Interviewer: The target is a YbjN domain-containing protein from a Planctomycetota bacterium: MDIDTLINDLAREREWNLLYLRDEDSYRITMRTPGDRFQDVYVSFRQDDEGSWVASIWSVVSDADDFDFSDPRELLRFNWRNIYGSLALRGEQVVLLQNQFAEEANWNEVGRAIHSIGLNADSMEKGIYGDRDEN

The starting nanobody, numbered sequentially, is: QVQLVESGGGLVQAGGSLRLSCGASGTISINSIMGWYRQASGKQRELVASILDNVLRHYADSVKGRFTISRDNAKNTVYLQMNSLKPEDTAVYYCKANIFDGPNHEEYWGQGTQVTVSS

Designer: All structures and binding outcomes here are predictions, with no measured affinities behind them.

Interviewer: What does L56V do in the binder's CDR2, where the leucine lies against target S62, D66, F67 and I128?

Designer: Predicted affinity decreases, so the starting design remains the parent. Valine keeps no stable contact and the binder sits differently. Its branching close to the backbone may suit this spot poorly.

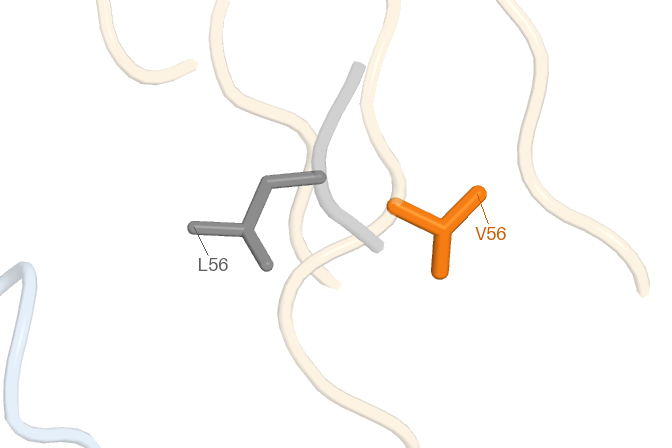
L56V, with the old binder overlaid on the new pose and no target residue near enough to draw; close-ups show old side chains gray, new ones orange and target residues blue. Throughout, dashed lines are the polar contacts of just the one model drawn; a bond that most other predictions lack is treated as absent in the text.

Interviewer: What about I33Y with F100Y? In CDR1, I33 touches target M124, G127 and I128; in CDR3, F100 touches target S123 and M124.

Designer: A large predicted loss, with no reliable binding geometry. Both substitutions add bulk and a hydroxyl against a target helix, which may crowd it, but their effects cannot be separated.

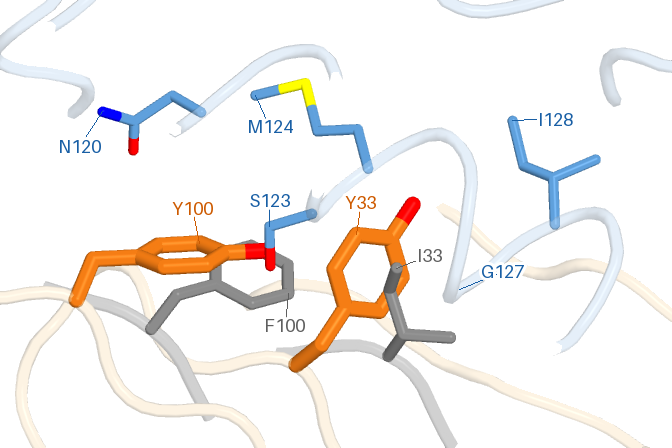
I33Y and F100Y near target S123, M124, G127 and I128.

Interviewer: And S50I with L56I? CDR2's S50 rests on target I128 and hydrogen-bonds to its backbone, while L56 meets that residue and the target's F67 region.

Designer: This mutant is far inferior by the score and cannot be placed confidently. Isoleucine has no hydroxyl for the serine's bond, and at 56 it branches like valine. Either could matter.

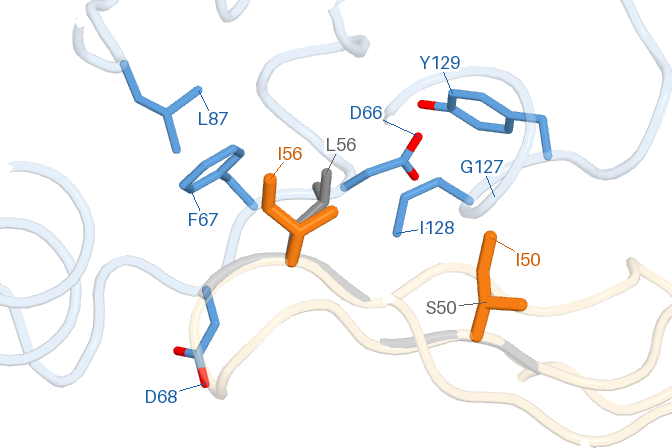
S50I and L56I on the earlier pose, near target D66, F67 and I128.

Interviewer: In CDR1, I30 leans on target R81. How does I30V fare?

Designer: It ties in silico, and the parent stays. Valine still reaches R81, so the extra carbon seems dispensable here.

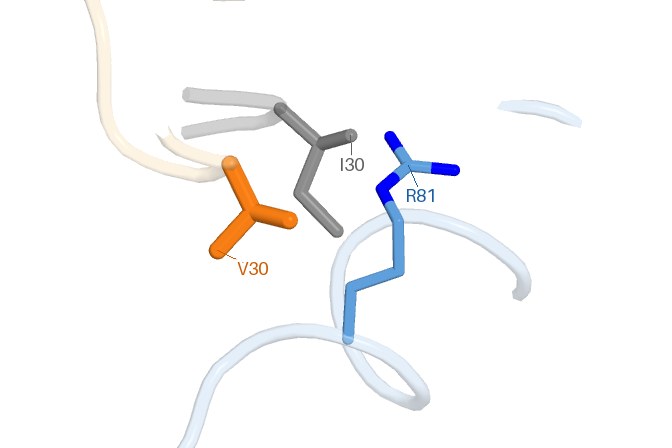
I30V beside target R81.

Interviewer: P103 in CDR3 only grazes target L119. What happens with P103A?

Designer: Predicted affinity is essentially unchanged, so it is not kept. Alanine has no lasting contact, though binder H105 gains a hydrogen bond to target S123. The proline probably contributes little.

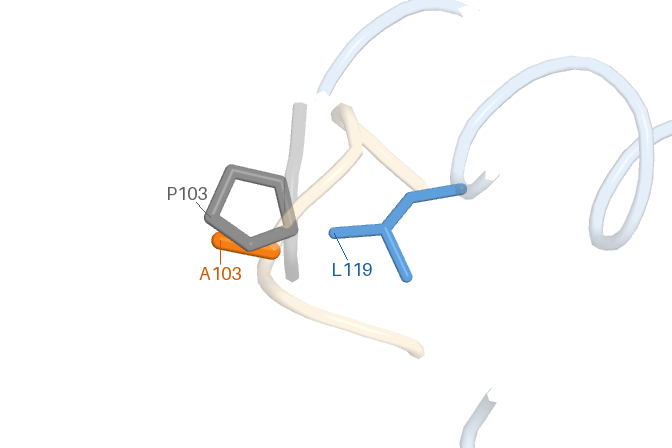
P103A beside target L119.

Interviewer: Does F100L change things, given the ring's contact with target S123 and M124?

Designer: It is level by the score and is not adopted. Leucine covers the same residues, suggesting that a nonpolar side chain suffices without a ring. Binder N31 also gains contact with target R81, including a hydrogen bond to its backbone.

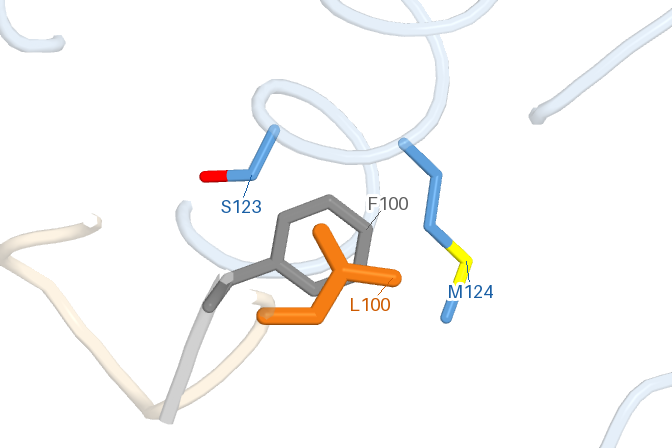
F100L near target S123 and M124.

Interviewer: What of H58I, where the CDR2 histidine sits against target I128 and Y129?

Designer: It is expected to hurt. Isoleucine retains those neighbours and reaches target D66. Binder H105 bonds to target S123, but binder I33 loses target I128. That loss, or a greasy group beside the aspartate, may be the cost.

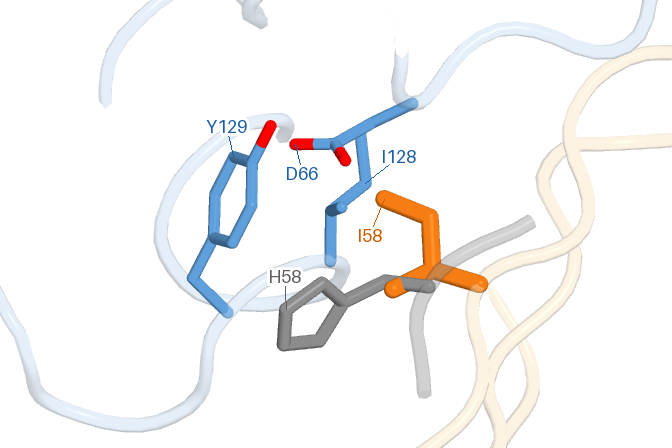
H58I near target D66, I128 and Y129.

Interviewer: N54 in CDR2 contacts target E74. How about N54H?

Designer: It underperforms in silico. Histidine scarcely reaches E74, so a ring may fit this part of the loop less well than the compact amide.

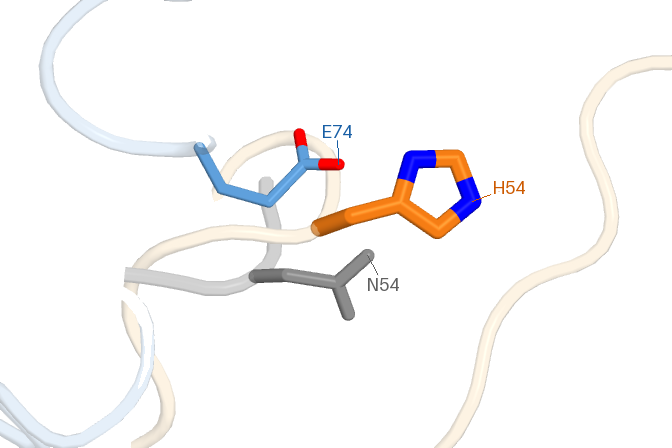
N54H beside target E74.

Interviewer: Take V55P with F100M. CDR2's V55 nestles against target F67, E74 and L75 and shares a backbone hydrogen bond with D68; F100 lies on target S123 and M124.

Designer: Predicted affinity decreases sharply, and no dependable complex emerges. Proline lacks a backbone NH and restricts the loop, so it may break the pairing with D68. Methionine's share is unknown.

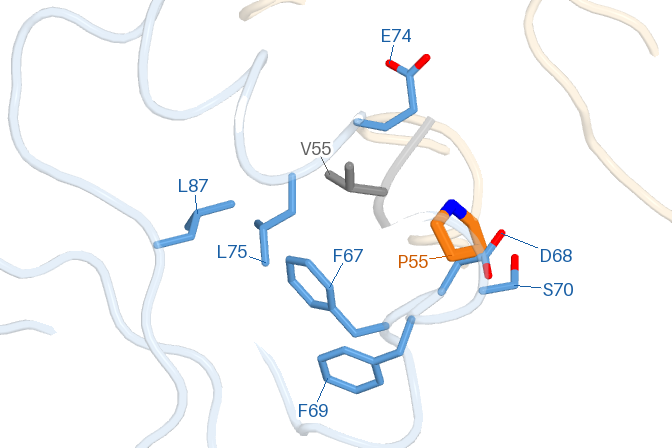
V55P on the earlier pose, near target F67, D68, E74 and L75.

Interviewer: And N54Y with R57K? N54 touches target E74, and nearby R57 forms a salt bridge with target D68.

Designer: A predicted loss. Tyrosine maintains contact with E74, while lysine only brushes target D66 and D68. A ring at 54 may again be unwelcome, or the lost bridge may count; this mutant cannot distinguish them.

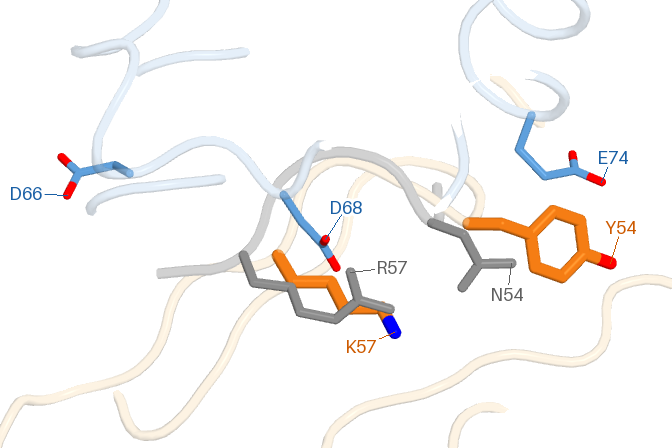
N54Y and R57K near target D66, D68 and E74.

Interviewer: What about I33V with H105W? I33 lies on target M124, G127 and I128, and CDR3's H105 just skims target S123 and K126.

Designer: A predicted gain, and this mutant becomes the parent. Valine preserves the contacts at 33. Tryptophan spreads across target P34, R37, D122, S123 and K126, hydrogen-bonding to D122. Its broad ring and NH plausibly suit this mixed surface, though neither substitution appears alone.

Elsewhere, binder I30 reaches target N82, and binder N31 bonds to target N120. Binder N54 loses target E74, binder F100 leaves target M124, and binder K96 approaches the similarly charged target K126.

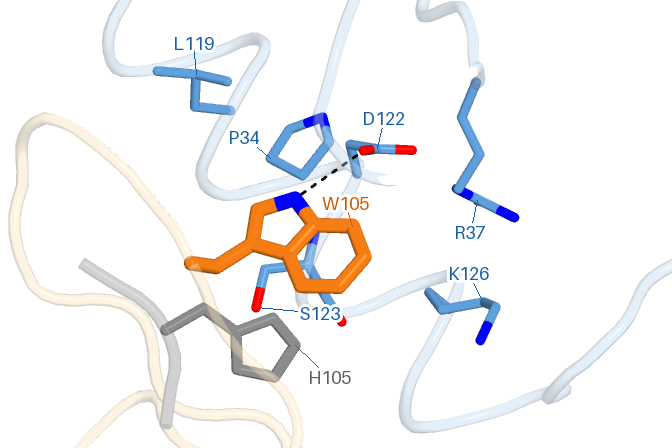
H105W near target P34, R37, D122, S123 and K126.

Interviewer: On that parent, what does R57Y do to a position that forms the salt bridge with target D68?

Designer: It is expected to be neutral, and arginine stays. Tyrosine makes only glancing contact with target D66, so the bridge appears expendable, perhaps because water competes for those charges.

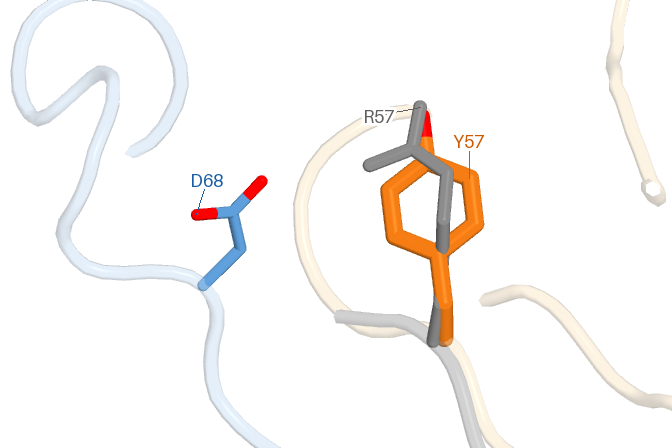
R57Y beside target D68.

Interviewer: L56 now rests on target F67 and I128. What does L56S bring?

Designer: It is expected to hurt badly, and the binder finds no convincing placement. A polar hydroxyl may be poorly tolerated beside those nonpolar side chains.

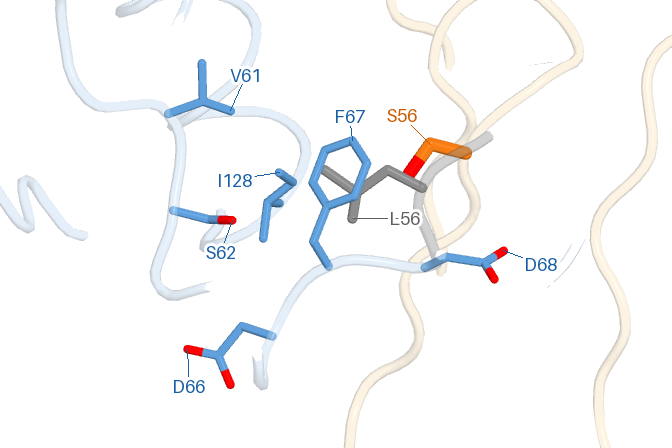
L56S near target D66, F67 and I128.

Interviewer: And D53N with L56P? CDR2's D53 touches target F78 and forms a salt bridge with R81, close to the likewise negative E74. L56 touches target F67 and I128.

Designer: The pair falls far short in silico, without a trustworthy pose. Asparagine removes any repulsion from E74 but sacrifices the bridge, and proline may distort the loop. Either could be responsible.

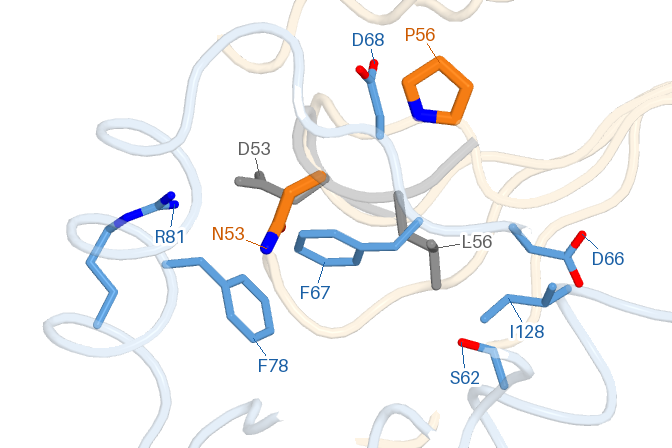
D53N and L56P on the earlier pose, near target F67, F78, R81 and I128.

Interviewer: How does I30V do in this parent, where I30 contacts target R81 and N82?

Designer: Predicted affinity increases, making this the new parent. Valine keeps those contacts and adds target F78, while binder W105 reaches target L119. The shorter side chain may let the binder settle closer. The same substitution is neutral in the starting design, so context evidently matters.

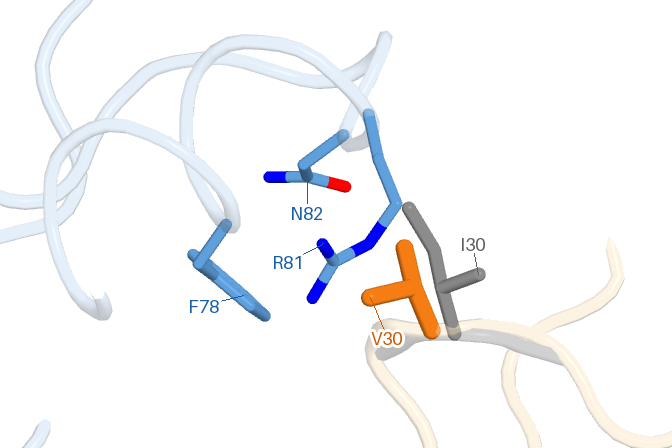
I30V near target F78, R81 and N82.

Interviewer: What about L56A with N98T? L56 meets target F67 and I128; CDR3's N98 touches target G127 and hydrogen-bonds to the backbone of target S123.

Designer: This mutant outperforms the parent in silico and replaces it. Alanine keeps F67, and threonine lies against S123 and G127 without the hydrogen bond. Binder L52 gains target F67, while the R57 backbone and H58 of the binder both hydrogen-bond to target D66.

Alanine may let CDR2 draw closer, being small without serine's polarity or valine's branching. The credit could also belong to threonine.

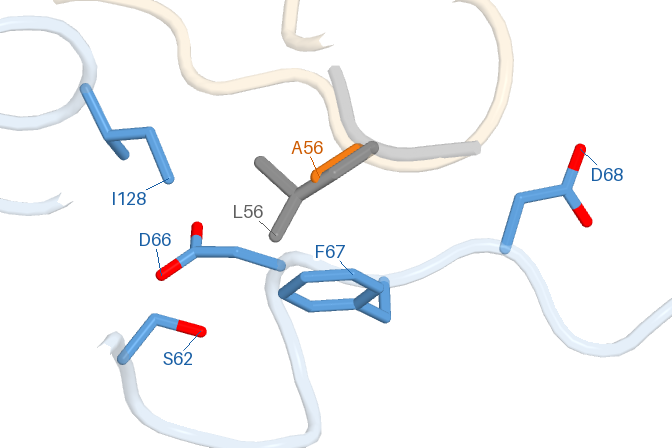
L56A near target D66, F67 and I128.

Interviewer: S50 still touches target I128 and bonds to its backbone. What happens with S50M?

Designer: A large predicted loss, with no credible docking. Methionine cannot supply the hydroxyl's bond and is probably too long for the space.

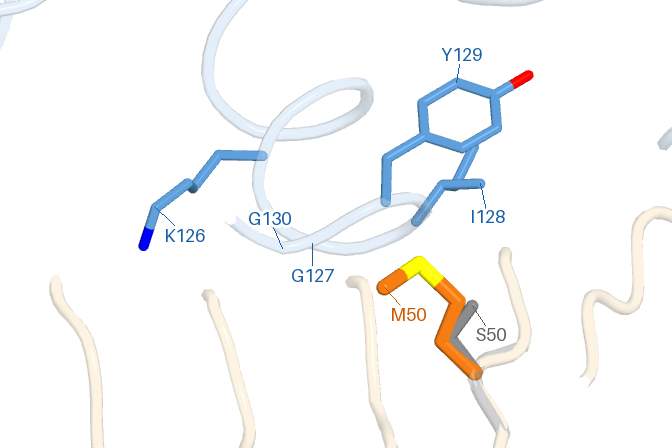
S50M on the earlier pose, near target G127, I128 and Y129.

Interviewer: And V33Y with S50D? V33 covers target M124, G127 and I128, beside the bond from S50 to the I128 backbone.

Designer: Predicted affinity drops steeply, and the pose is uncertain. Tyrosine may crowd the helix, while aspartate may bury a charge against the backbone. Neither is isolated here.

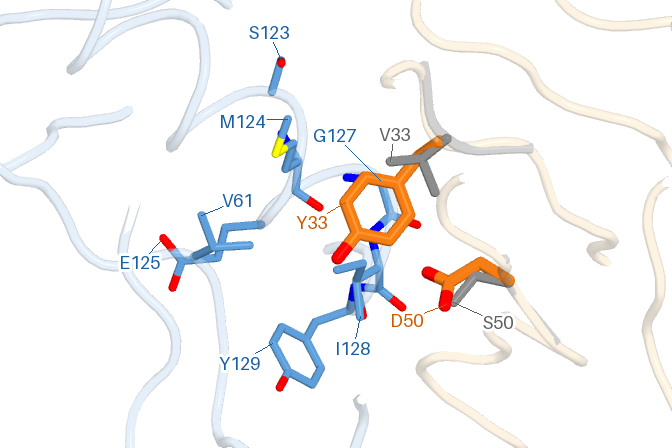
V33Y and S50D on the earlier pose, near target M124, G127 and I128.

Interviewer: Which design comes out best overall?

Designer: The one carrying I30V, I33V, L56A, N98T and H105W. It is far superior to the start by the score, with a confidently modelled interface.

Its sequence is: QVQLVESGGGLVQAGGSLRLSCGASGTISVNSVMGWYRQASGKQRELVASILDNVARHYADSVKGRFTISRDNAKNTVYLQMNSLKPEDTAVYYCKATIFDGPNWEEYWGQGTQVTVSS

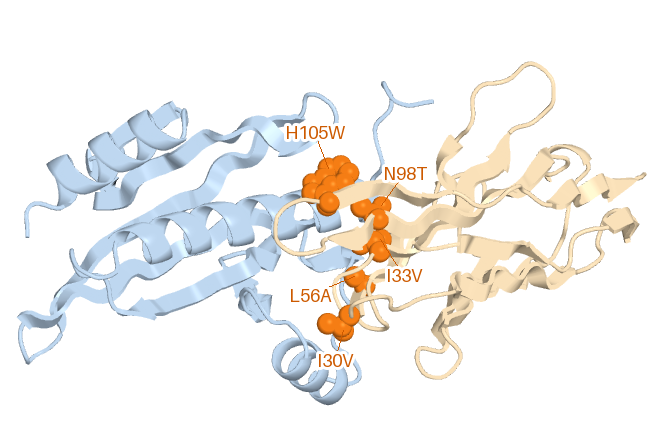
The final complex, with the target pale blue, the binder pale orange and side chains that differ from the start as orange spheres.

Interviewer: What does this target want from a binder?

Designer: The predictions favor close, compact packing on the target helix bearing M124, G127 and I128. That means a modest aliphatic residue at binder 33 and serine at 50 to bond with the target backbone. Along the same helix, the best design uses T98, a nonpolar residue at 100, a broad tryptophan at 105, and E107 paired with target K126.

Around target F67, F78 and R81, they favor valine at binder 30, nonpolar L52 and V55, and alanine at 56, at least alongside T98. The best design also retains binder D53's salt bridge to target R81, CDR2's backbone bonds to target D66 and D68, and binder H58 against target Y129. Side chains at binder 57 and 103 look more forgiving.

They disfavor replacing binder S50 or putting a ring at 54, serine or valine at 56, or isoleucine at 58. Tyrosine at 33 and prolines in CDR2 also look risky, although they appear only in paired substitutions.